# Fitting a helical minibinder to a DUF424 protein

An exposed β-sheet poses a mixed chemical problem: a binder has to cover its nonpolar side chains while accommodating backbone groups and charges that would otherwise face water. The target here, a DUF424 domain-containing protein, offered such a surface, bordered by loops and short helices. All structures and outcomes below were predicted by computer, not measured, and real binding could differ.

Target sequence: MAALVNGTTKTLSGSDPMPELLLNERDTAKGRLVSVCDADVLGEEFERGEVSLSIDPAFYDGPTADPQAVLDSLVRCDVANLVGNRAVGLAVEQGLVREESVLEFDGTRHAQLLRM

Starting 78-residue binder: EPKELSPEKEKALKELIDEFAKKQPDKVKPAFKKLKKDPNLTPDSLKKVMALLGILILQSKDEEAIEEYFDLVKVILN

The binder met the target through its helices 3 and 4. Each variant was made from the working design, the best one up to that point, and compared with it.

## The charged borders

K74R, in helix 4, left the modelled interaction about the same. Lysine had rested against target M116. Arginine kept that contact and added a hydrogen bond to the backbone of target K30, perhaps too exposed to water to matter. The mutation was not kept.

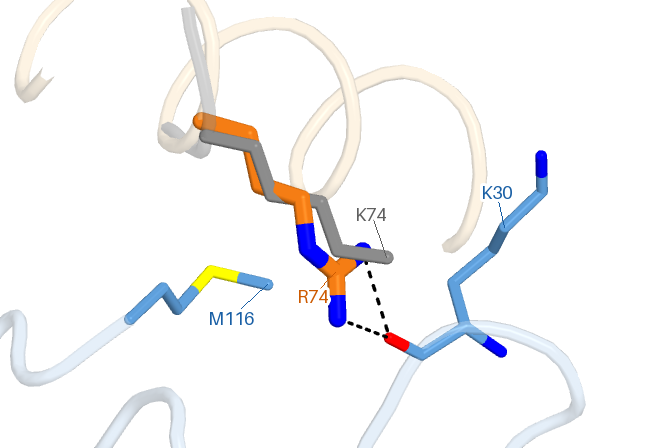
K74R beside target K30 and M116, with the old side chain gray, the new one orange and target residues blue. Dashes in these pictures mark polar contacts in a single prediction; a bond that most other predictions lack is treated as absent in the text.

With T42G and K48E together, the modelled interaction became stronger. Binder loop position 42 made no lasting target contact before or after. In helix 3, E48 packed against target L103 as the lysine had, and also formed a salt bridge with target R48. Charge complementarity was the likeliest explanation, although the mutations were not separated. Both entered the working design.

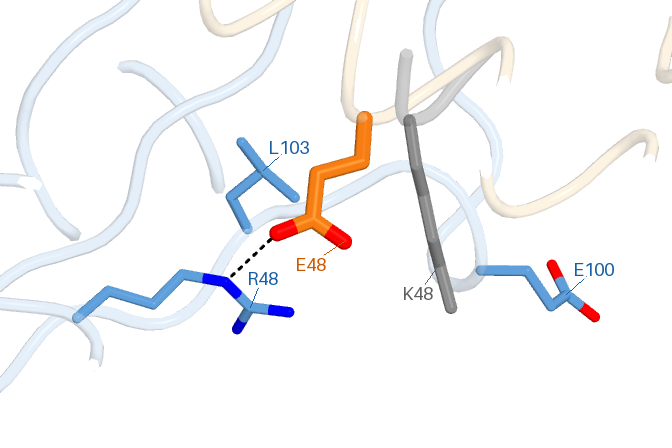
K48E with target R48, E100 and L103.

## Along helices 3 and 4

The combination of K47Y, Q59F and Y69H made the modelled interaction much weaker, leaving no reliable placement on the target. Binder K47, Q59 and Y69 had hydrogen-bonded to target S101, Y60 and Q112, respectively. Phenylalanine could not replace glutamine's hydrogen bond, and histidine might have fallen short of tyrosine's reach, but the individual effects were unresolved.

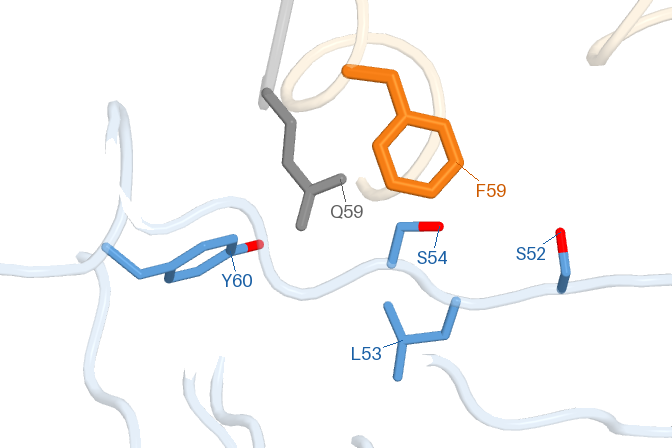
Q59F, with the variant laid onto the earlier design's pose, near target S52, L53, S54 and Y60.

I66D, E67F and F70S also weakened the modelled interaction greatly, and the binding arrangement became uncertain. Binder I66 had only grazed target R26 and T28, while E67 lay against A29 and K30. Binder F70 had covered a broad patch formed by target K30, G31, R32, L33, V79 and M116. Replacing that ring with a small hydroxyl side chain was the most plausible cause.

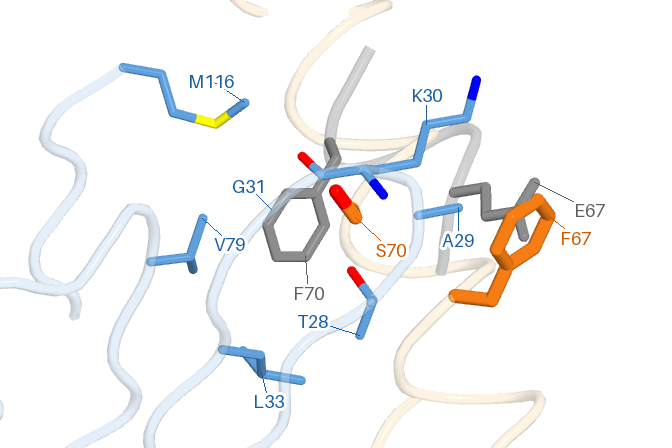
F70S and E67F among target T28, A29, K30, G31, L33, V79 and M116.

Pairing E67M with F70N gave a much weaker modelled interaction, with no dependable pose. Asparagine's short, polar amide seemed a poor substitute for the ring over target L33 and V79, though the change beside target A29 and K30 could have contributed.

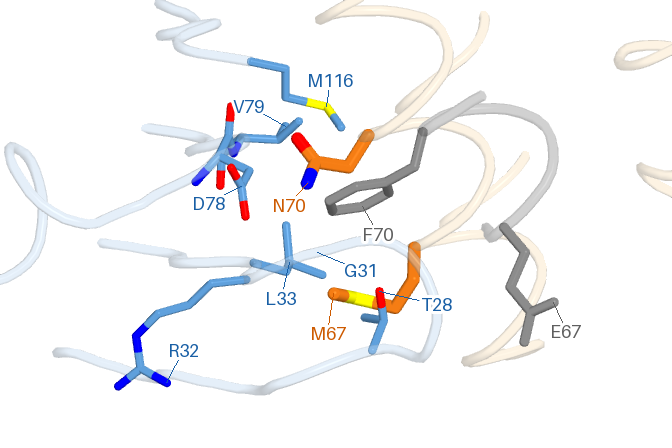
F70N and E67M, with the variant laid onto the earlier design's pose, near target G31, R32, L33, V79 and M116.

After D71P alone, the modelled interaction was far weaker and the binder could not be placed with confidence. Aspartate had packed against target K30 and formed a salt bridge with it. Proline removed the charge and a backbone hydrogen-bond donor, so it may also have distorted helix 4 right beside binder F70.

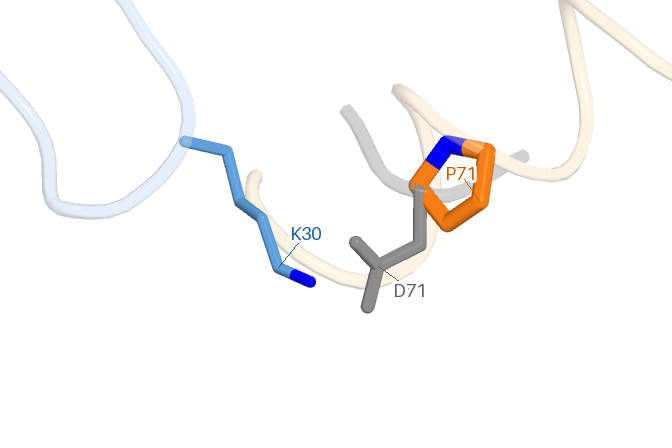
D71P next to target K30.

L58I, in helix 3, made the modelled interaction much stronger and was carried forward. Leucine had packed against target L33, whereas isoleucine touched both L33 and F59. Binder A51 now met target Q112, and binder Q59 exchanged its contacts with target Y60 for packing on L53 and a hydrogen bond to the S52 backbone. Moving the side-chain branch closer to the backbone apparently let the helix sit better against the strands.

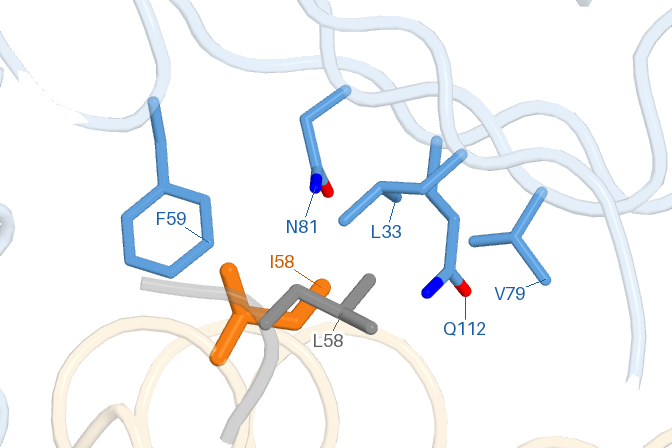
L58I amid target L33, F59, V79, N81 and Q112.

## The strand edge and the patch around V79

A variant carrying E1N, Q59N and K74R had a far weaker modelled interaction and no convincing pose. Binder E1 had made no steady contact, and K74 only brushed target M116. Binder Q59, however, had packed on target L53 and S54 and hydrogen-bonded to the backbone of S52 and S54. Since K74R had been neutral earlier, shortening this amide was a suspect, though an unproven one.

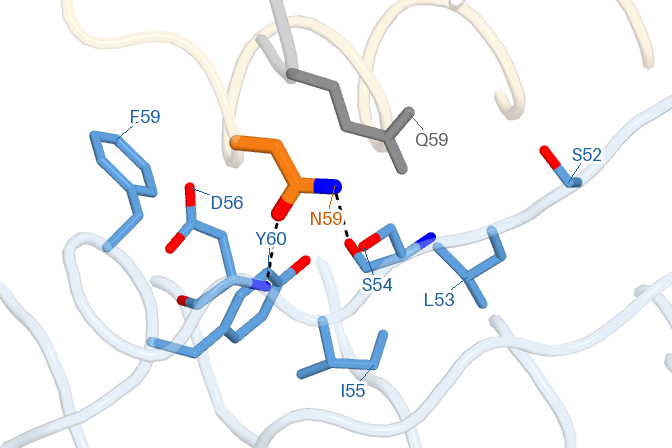
Q59N along target S52, L53, S54, I55, D56, F59 and Y60.

G54L, Q59N and F70M together made the modelled interaction weaker. Binder L54 reached target N81, where glycine had only skimmed Q112. Binder N59 kept both backbone hydrogen bonds, so asparagine could make them, but it lost the packing on target L53 and S54. Binder M70 covered much of the phenylalanine's patch but missed target D78 and M116. These losses may have outweighed the new packing, which included binder Y69 and V73 against target V79.

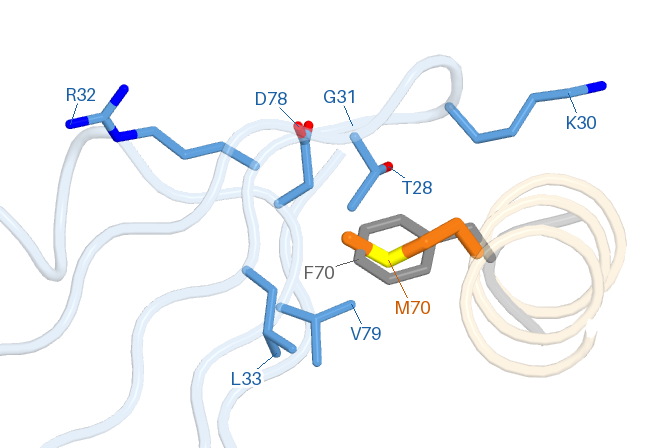
F70M over target T28, K30, G31, R32, L33, D78 and V79.

F70R by itself sharply weakened the modelled interaction, and no trustworthy pose remained. This isolated the importance of binder position 70. A flexible, positively charged side chain was probably ill suited to covering target L33 and V79, especially with K30 and R32 nearby.

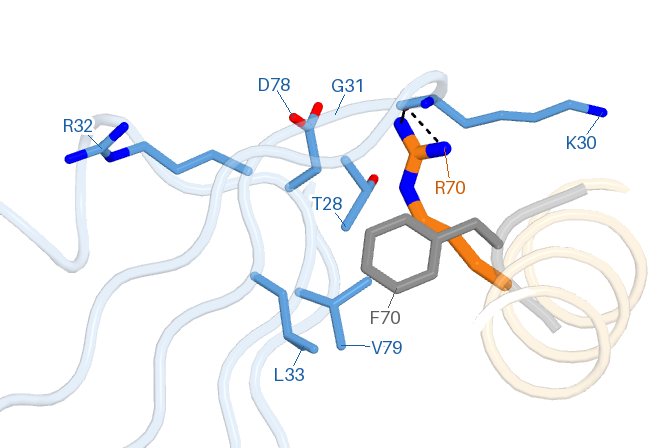
F70R with target T28, K30, G31, R32, L33, D78 and V79.

The modelled interaction was essentially unchanged by E67Q, which was not adopted. Glutamine lay against target A29 and K30 just as glutamate had, suggesting that the negative charge contributed little here.

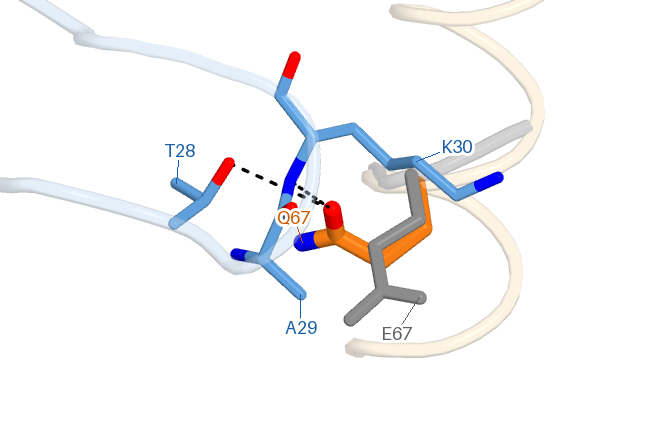
E67Q beside target T28, A29 and K30.

## Packing across the sheet

Combining A51P with I58S left the modelled interaction much weaker. Binder A51 had packed on target Q112 and hydrogen-bonded to it through its own backbone; proline touched L103 instead. Binder S58 contacted target F59 and Y60 but no longer L33, and binder E48 lost both its salt bridge with target R48 and its packing on L103. A proline-distorted helix, the loss of nonpolar bulk, or both could have been responsible.

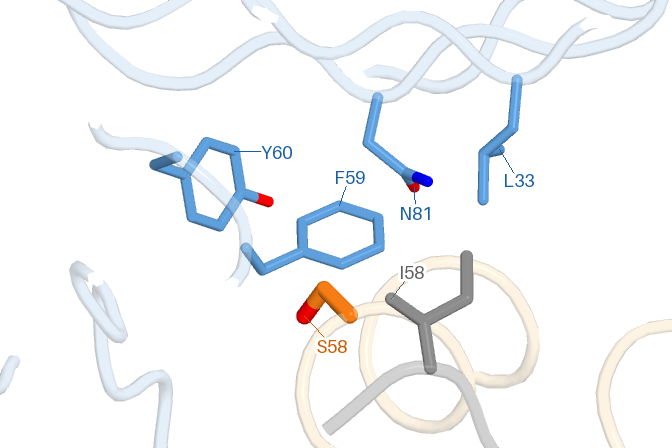
I58S near target L33, F59, Y60 and N81.

F70W with K74V produced a far weaker modelled interaction, without a well-defined complex. Tryptophan kept the aromatic character but may have been too large for the phenylalanine's place between the target's K30–L33 stretch and V79. Binder K74 had scarcely met target M116, yet valine's low helix propensity could also have mattered.

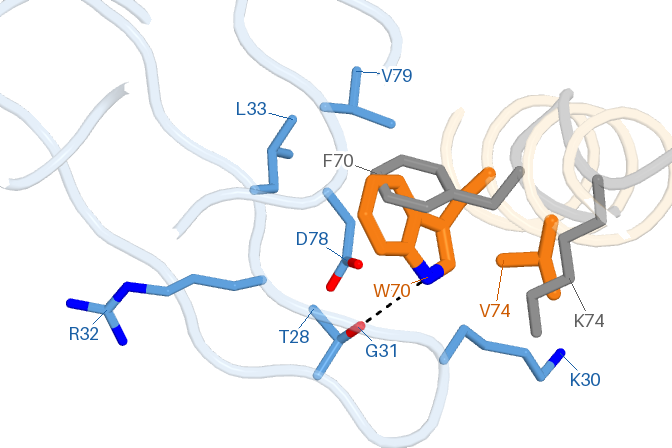
F70W and K74V, shown with target T28, K30, G31, R32, L33, D78 and V79.

When E48D, I58V and L77P were introduced, the modelled interaction weakened greatly and the pose became unreliable. The first two shortened side chains that had reached target R48 and L103, and L33 and F59, respectively. The third replaced a leucine lying on target L114, R115 and M116 with a residue liable to disrupt the end of helix 4. No single mutation could be blamed.

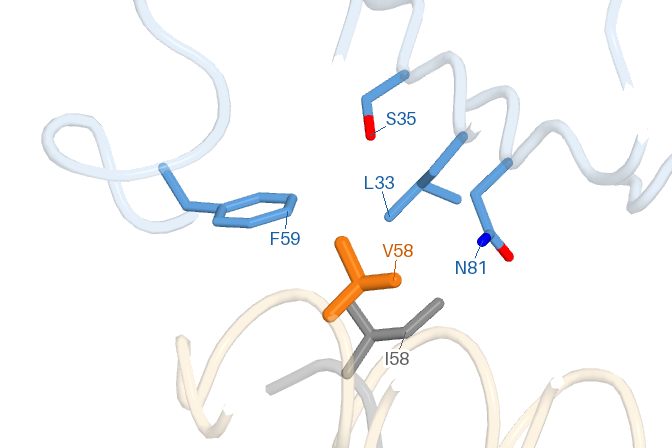
I58V with target L33, S35, F59 and N81.

L52N was enough to make the modelled interaction much weaker, with no credible placement of the binder. Leucine had packed between target V51 and L103. An amide there would presumably give up water without finding hydrogen-bond partners on those side chains.

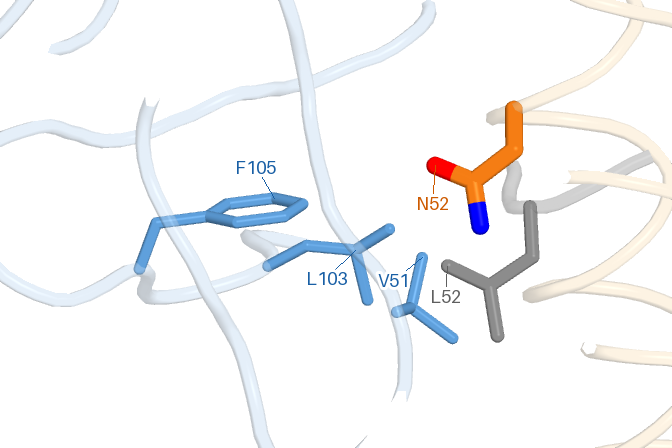
L52N facing target V51, L103 and F105.

The modelled interaction grew stronger with E1N, G54L and K61G, and all three were kept. Binder position 1 remained without steady contacts. Binder L54 lightly touched target V79, A80, N81 and Q112, while the loop mutation K61G gave up a salt bridge with target D56 and packing on F59. Binder I58 traded target L33 for N81, and the backbone of binder K47 gained a hydrogen bond to target Q112. Leucine may have filled a gap, or glycine relaxed the loop, but the contacts did not clearly explain the gain. G54L had also appeared in a variant with a weaker modelled interaction, so its own value stayed uncertain.

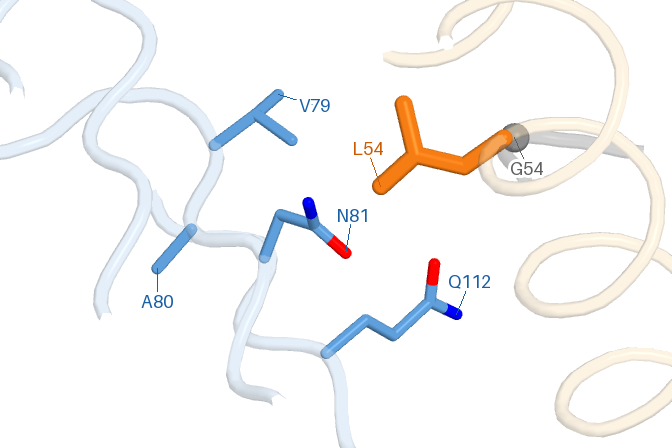
G54L beside target V79, A80, N81 and Q112.

## What the target favored

The best design carried E1N, T42G, K48E, G54L, L58I and K61G. Its modelled interaction was much stronger than the starting binder's, and its interface was predicted with confidence.

Final sequence: NPKELSPEKEKALKELIDEFAKKQPDKVKPAFKKLKKDPNLGPDSLKEVMALLLILIIQSGDEEAIEEYFDLVKVILN

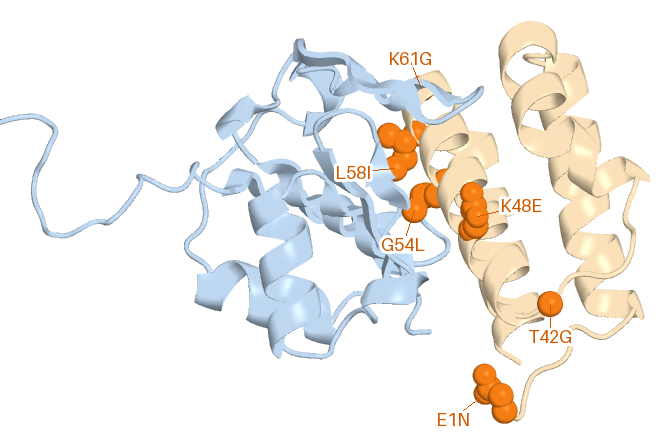
The whole final complex, with the target pale blue, the binder pale orange and side chains that differ from the start as orange spheres.

The predictions favored a closely fitted nonpolar core: binder F70 over the target's K30–L33 stretch and V79, L52 against target V51 and L103, and isoleucine rather than leucine at 58, beside target F59. Binder A51, I55, V73 and L77 completed that surface, although none was varied alone.

Around this core, the favored design placed glutamate at binder position 48 opposite target R48, aspartate at 71 opposite target K30, glutamine at 59 along the target's S52–S54 backbone, and tyrosine at 69 within hydrogen-bonding reach of target Q112. Binder positions 67 and 74 tolerated conservative changes without a predicted gain.

The predictions argued against polar or charged side chains at binder positions 52 and 70, and against proline within either contact helix. Every variant that replaced F70 fared worse in the models, even with methionine or tryptophan, although those two came with other mutations.